# Substitutions in a nanobody against a DUF7674 domain-containing protein

The target was a DUF7674 domain-containing protein from Sphingobacteriaceae.

Target sequence: MNKINQDEIPDIISAEIPEIKREISELSRENLAGALQVVVSYIRDRITVHEIAKVIYSISLVGWIYNCGNERVKDLIENLFVRSFNGMRKLCSQYEWGLIEKRIPIKLLTVYTKQQY

Starting nanobody, numbered sequentially along the chain: QVQLQESGGGLVQAGDSLRLSCAASGRTSSIYEMGWFRQAPGKEREFVAGIEWSDGSTHYADFVKGRFTISRDNVKNTVYLQMNSLKPEDTAVYYCAAEVLFPRGRVPLPTIYWGQGTQVTVSS

Predicted structure:
């Protein structure tokens, strides 16, 4: 698997989630924490309008970034993005969360389950 | 599409061993990682063990404490979980998972496949 540089991540997010491209473009390229929080807000908005496929796609994208990123990228995703899963879960019906949970990438799910203990 | 078939579960006594198997079939050439999760009644599904397909690196949950070993057979596209010194707390449905990436394309997204699960029951 190819590694990616932290400064490539905003462009990757913008290309794959075009609805948030403008908001991402307003951040400095080094502000990955801000970019991840924009993705979290987007996911929360998609849940409230029941666009679960877009939620799953966005989580899968962050899972790919996690796999390809360095230790700093992984730490940020664990401590910002995965930590946000409980807040996302609260917005879902039990059925909706079941659909999402089954599609969470393995490494993100592993981190999430560790964080619950 | 990838299909996962678990086997090897059952009812055993505390201190016994079991070996779970998970065979992957279908479009298996892009498997990136396989692993085991478990879910006990009334609990969240939790990670048990995983193995990276590229280099065979293994990872384990803390509660495993050396009692379980994950391994693979690349020819059969099969992953194993050797479970030793079983405790009643290990009682759960054990699920195999496979993560598939397609190396082509701009951003190959992970696609996760789950097996149906195999029951492990450890009586005291």
């Amino acid at each position: 698997m190819n590694k990616i540089n932290q400064d490539e991540i905003p462009d990757i997010i913008s290309a794959e989630i075009p609805e948030i491209k403008r908001e991402i473009s307003e951040l400095s390229r080094e502000n990955l924490a801000g970019a991840l929080q924009v993705v979290v807000s987007y996911i929360r908005d998609r849940i409230t309008v029941h666009e679960i496929a877009k939620v799953i796609y966005s989580i899968s994208l962050v899972g790919w970034i996690y796999n390809c990123g360095n230790e700093r990228v992984k730490d940020l995703i664990e401590n910002l993005f995965v930590r946000s899963f409980n807040g996302m879960r609260k917005l879902c019906s039990q059925y909706e969360w079941g659909l999402i949970e089954k599609r969470i990438p393995i490494k993100l799910l592993t981190v999430y389950t560790k964080q619950q203990y | 599409q990838v299909q996962l078939q678990e086997s090897g579960g059952g009812l055993v006594q505390a201190g016994d061993s079991l070996r779970l198997s998970c065979a992957a079939s279908g479009r298996t050439s892009s498997i990136y990682e396989m692993g085991w999760f478990r879910q006990a009644p009334g609990k969240e599904r939790e990670f048990v063990a995983g193995i990276e397909w590229s280099d065979g690196s293994t990872h384990y949950a803390d509660f495993v404490k050396g009692r379980f070993t994950i391994s693979r057979d690349n020819v059969k596209n099969t992953v194993y979980l050797q479970m030793n010194s079983l405790k009643p707390e290990d009682t759960a449905v054990y699920y195999c998972a496979a993560e598939v990436l397609f190396p082509r394309g701009r951003v190959p997204l992970p696609t996760i496949y789950w097996g149906q699960g195999t029951q492990v029951t450890v009586s005291s």

All structures and effects on binding were computed predictions, not measurements.

## Round 1: E33I

The CDR1 substitution E33I was predicted to be harmless, leaving the starting design as the running best. Binder Glu33 had rested against target Ile106 and formed a salt bridge with target Lys107. Isoleucine touched both, although binder Ala97 lost contact with Ile106. Nonpolar contact with the lysine may have compensated for the missing charge pair.

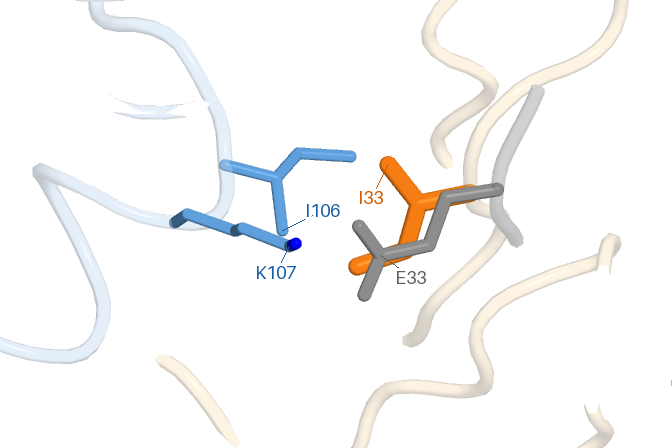
E33I beside target Ile106 and Lys107, with the old side chain in gray, the new one in orange and target residues in blue. Here and below, any dashes link polar atoms that lie close in one sampled model; the text follows the consensus of the predictions, so the two can differ.

## Round 2: P108Q

P108Q, in CDR3, was predicted to be very helpful and entered the running best. Glutamine kept the backbone hydrogen bond to target Trp64 but not proline's packing against it. Binder Arg106 gained a salt bridge with target Glu8 and contact with target Ile12, while binder Ala97 left target Ile106. Removing the rigid proline may have let the loop settle more favorably.

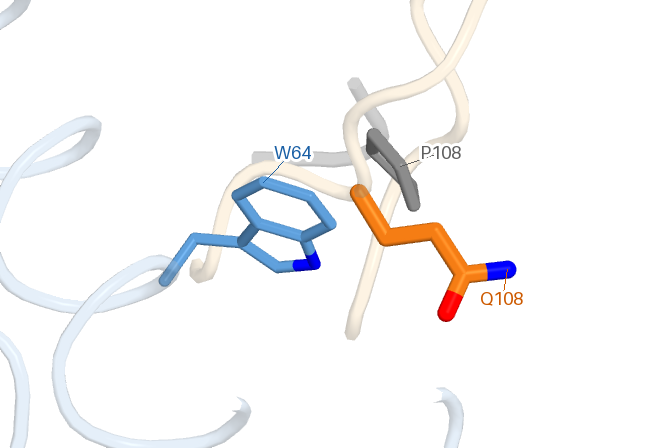
P108Q beside target Trp64.

## Round 3: E33F/P110S/I112R

Together, E33F/P110S/I112R were predicted to be very harmful and were discarded. In CDR1, Phe33 lost the salt bridge to target Lys107. In CDR3, Ser110 only grazed target Ser60 and Pro105, whereas proline had packed against both and Trp64. Binder Arg112 exchanged packing with target Arg103 and Ile106 for hydrogen bonds to the backbone of Lys102 and Ile104. Reduced nonpolar contact was a plausible cause, but no single substitution could be blamed.

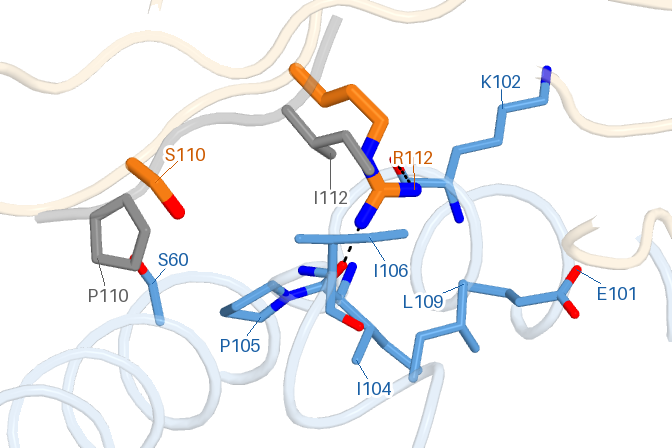
I112R and P110S with target residues including Ser60, Lys102, Ile104, Pro105 and Ile106.

## Round 4: L109I

Predicted to be neutral, the CDR3 substitution L109I was not retained. Binder Leu109 had lain against target Tyr57, Ser60 and Leu61. Isoleucine kept Tyr57 and Leu61, and binder Gln108 gained packing with target Trp64. This helical patch appeared to accept either aliphatic shape.

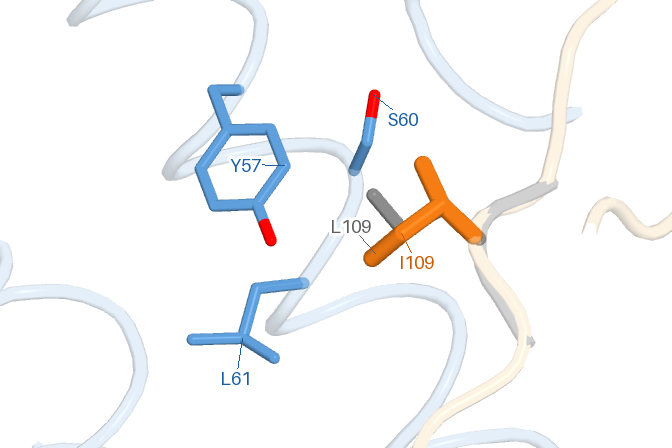
L109I against target Tyr57, Ser60 and Leu61.

## Round 5: E33V/R104V/L109F

The combination E33V/R104V/L109F was predicted to be harmful, so the running best stood. Binder Val33 lacked the salt bridge to target Lys107, and Val104 in CDR3 scarcely reached target Tyr57, with which arginine had packed and hydrogen-bonded. Binder Phe109 preserved leucine's partners, but target Trp64 lost its contacts with binder Gln108 and Pro110. The larger ring may have displaced the loop, although its effect was not isolated.

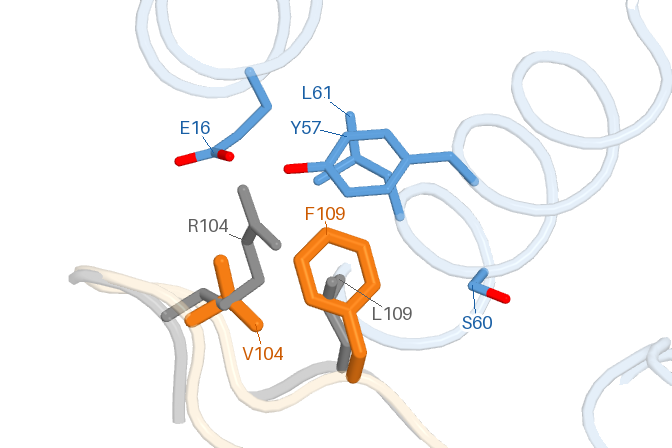
L109F and R104V with target Glu16, Tyr57, Ser60 and Leu61.

## Round 6: Y32F

Removing a CDR1 hydroxyl through Y32F was predicted to be harmless, with no gain to carry forward. Binder Tyr32 had touched target Met1 and Asn67, while phenylalanine touched only Asn67. Neither the hydroxyl nor the Met1 contact seemed to contribute much.

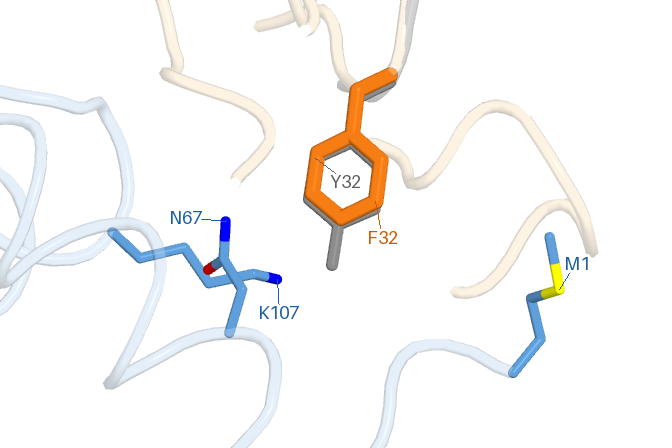
Y32F near target Met1, Asn67 and Lys107.

## Round 7: I112Y

I112Y was predicted to be severely harmful and was rejected. Ile112, in CDR3, had nestled against target Arg103 and Ile106, but the tyrosine variant could not be placed reliably on the target. The site probably had too little room for a bulky aromatic ring.

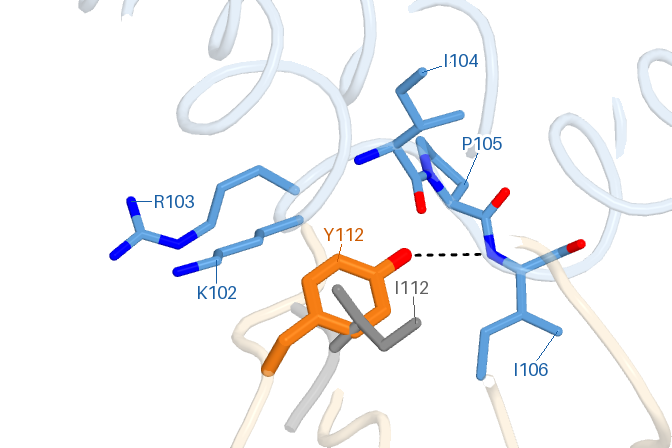
I112Y beside the target stretch from Lys102 to Ile106.

## Round 8: L109S

Serine at this CDR3 position, L109S, was predicted to be very harmful and was not kept. Leucine had covered target Tyr57, Ser60 and Leu61, whereas the variant yielded no dependable model of the complex. Since isoleucine had been tolerated, the patch likely required a hydrophobic partner larger than the small, polar serine.

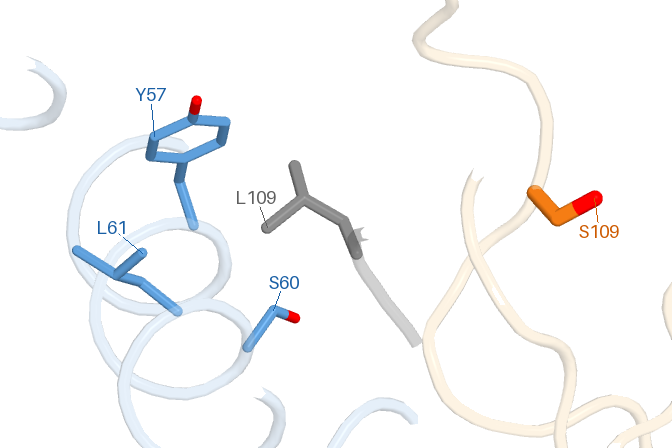
L109S laid onto the earlier design's pose, with target Tyr57, Ser60 and Leu61.

## Round 9: R104G

R104G, also in CDR3, was predicted to be harmful, and arginine stayed. Its hydrogen bond and packing with target Tyr57 disappeared, and glycine made no consistent contact. Binder Arg106 also lost its hold on target Glu8 and Ile12, suggesting that glycine's flexibility had unsettled the neighboring loop.

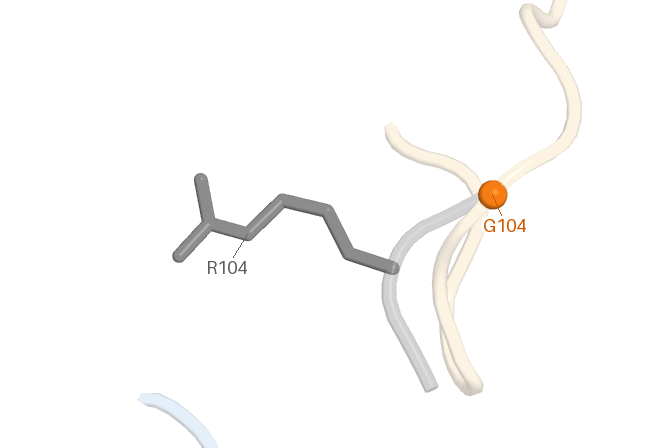
R104G, with the old binder laid onto the new pose and no target residue near enough to draw.

## Round 10: T111D

The CDR3 substitution T111D was predicted to be helpful and joined the running best. Threonine had only brushed target Arg103, whereas aspartate formed a salt bridge with it. Binder Pro110 also gained a backbone hydrogen bond to target Ser60. The benefit probably came from placing a complementary charge at an underused position.

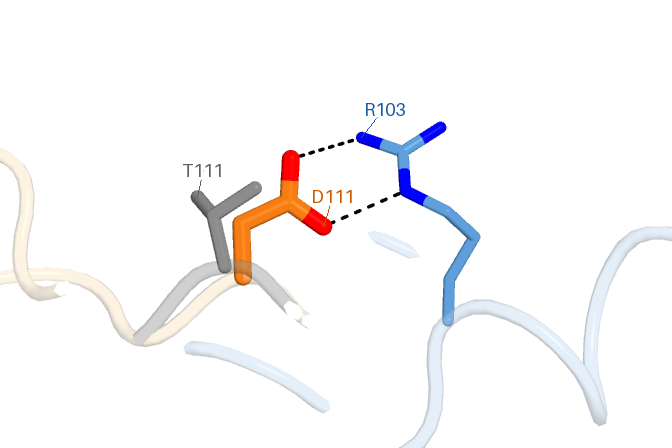
T111D beside target Arg103.

## Round 11: E99M/P110N/D111K

Three CDR3 substitutions, E99M/P110N/D111K, were predicted to be very harmful and were dropped. Binder Glu99 had hydrogen-bonded to the backbone of target Ile106, Pro110 had packed against target Ser60, Trp64 and Pro105, and Asp111 had paired with target Arg103. No reliable bound arrangement emerged. Methionine could not reproduce glutamate's hydrogen bond well, and lysine might have repelled Arg103, but the individual costs remained unresolved.

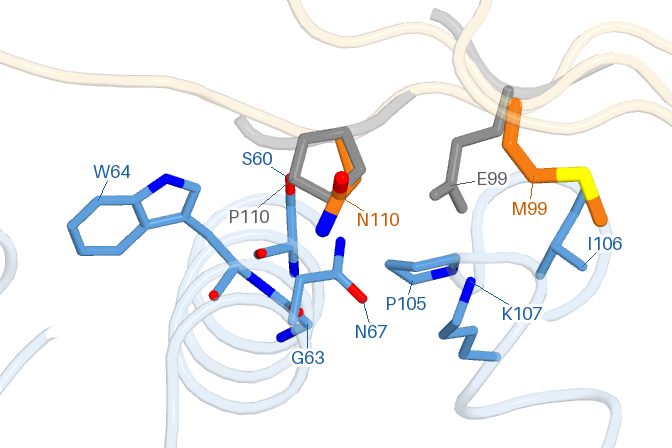
P110N and E99M laid onto the earlier design's pose, with target residues including Ser60, Trp64, Pro105 and Ile106.

## Round 12: E33I/L109I/I112V

As a set, E33I/L109I/I112V were predicted to be helpful, and all three passed into the running best. Binder Ile33 replaced the salt bridge to target Lys107 with packing, and Ile109 maintained contact with target Tyr57 and Leu61. Binder Val112 lay against target Pro105 and Ile106 instead of Arg103 and Ile106. The first two substitutions had each been neutral, which hinted at a better fit for the smaller valine. Those rounds used earlier backgrounds, however, and I112V was never tried alone.

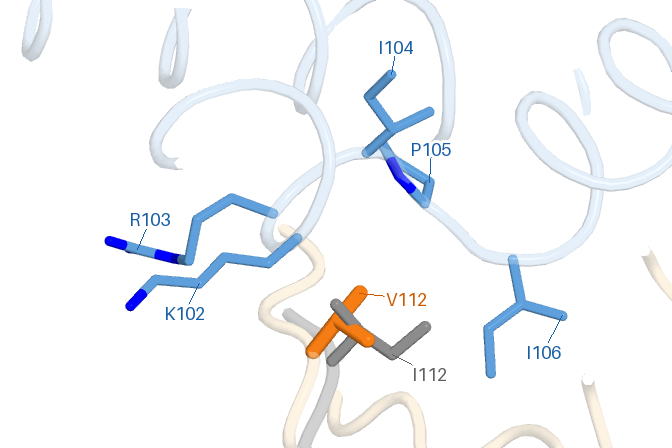
I112V with target residues including Arg103, Pro105 and Ile106.

## Round 13: E52L/E99L/V112A

E52L/E99L/V112A was predicted to be severely harmful, leaving the running best unchanged. Glu52, in CDR2, had formed a salt bridge with target Lys107, while binder Glu99 and Val112 had both met target Pro105 and Ile106. The variant's placement was uncertain. Losing the remaining charge pair with Lys107, Glu99's hydrogen bond or valine's bulk could each have contributed.

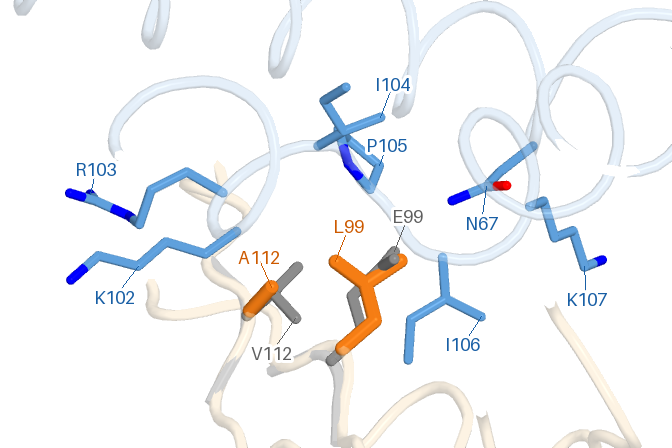
E99L and V112A laid onto the earlier design's pose, with target residues including Pro105, Ile106 and Lys107.

## Round 14: E99W/R104N/V107I

Changing CDR3 through E99W/R104N/V107I was predicted to be very harmful, and none was retained. Binder Arg104 had engaged target Glu16 and Tyr57, and Val107 had rested against target Glu16 and Trp64. No trustworthy complex was obtained, as in every round that replaced binder Glu99. That pattern implicated its hydrogen bond to the target Ile106 backbone, although other substitutions always accompanied its loss.

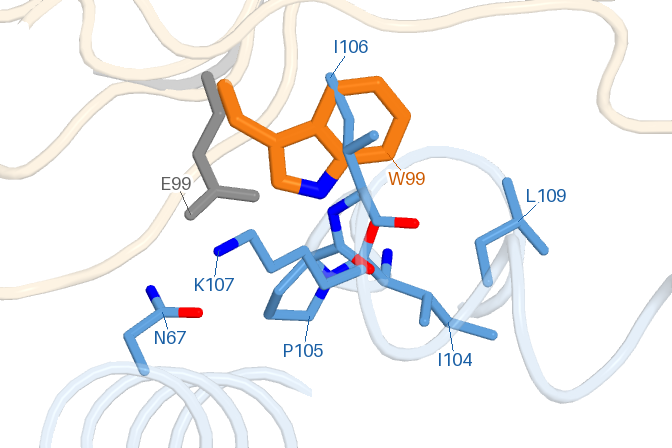
E99W laid onto the earlier design's pose, with target residues including Asn67, Pro105 and Ile106.

## Round 15: R104V

On its own, R104V was predicted to be harmless but did not displace the running best. Valine gave up the salt bridge with target Glu16 and the hydrogen bond to Tyr57, merely skimming both. Binder Tyr32 and Val107 gained packing with target Lys107 and Leu61, respectively, while binder Arg106 lost target Ile12. Arg104's contacts thus seemed dispensable here, and glycine's earlier cost may have reflected loop flexibility.

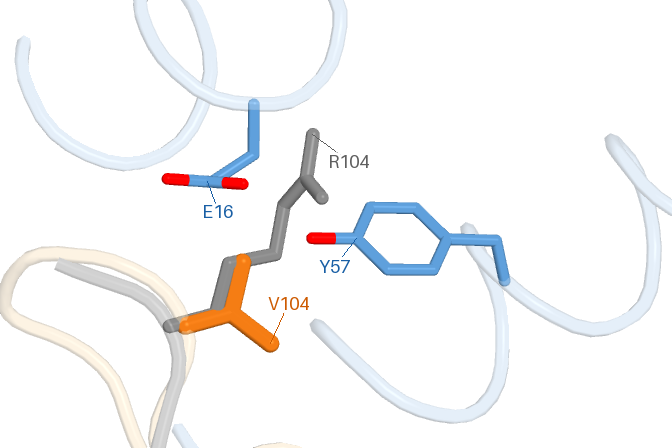
R104V near target Glu16 and Tyr57.

## The overall best design and the target's preferences

The overall best came from round 12. It carried E33I/P108Q/L109I/T111D/I112V and was predicted to be far better than the starting nanobody, with a confidently modelled interface.

Final sequence: QVQLQESGGGLVQAGDSLRLSCAASGRTSSIYIMGWFRQAPGKEREFVAGIEWSDGSTHYADFVKGRFTISRDNVKNTVYLQMNSLKPEDTAVYYCAAEVLFPRGRVQIPDVYWGQGTQVTVSS

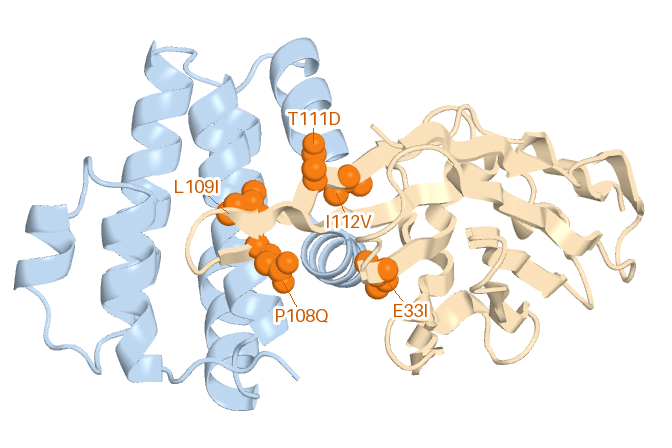
The final complex, with the target in pale blue, the binder in pale orange and side chains differing from the start as orange spheres.

The modelled interface rested mainly on two target regions. Around target Pro105, Ile106 and Lys107, binder Ile33, Phe37, Ala97 and Val112 supplied packing, Glu99 bonded to the backbone and Glu52 paired with the lysine. Along the target helix bearing Tyr57, Leu61 and Trp64, binder Val107, Ile109 and Pro110 provided nonpolar cover.

In the binder, the predictions favored leucine or isoleucine at 109, valine or isoleucine at 112, and aspartate at 111 opposite target Arg103. They strongly favored glutamine over proline at 108, apparently by helping binder Arg106 reach target Glu8, since Gln108 itself had no clear contact in the final model. Binder positions 32, 33 and 104 were more permissive, accepting phenylalanine, isoleucine and valine, respectively.

The predictions argued against serine at binder position 109, tyrosine at 112 and glycine at 104. On the weaker evidence of combined substitutions, they also favored keeping binder Glu52, Glu99 and Pro110 and avoiding a positive charge at 111.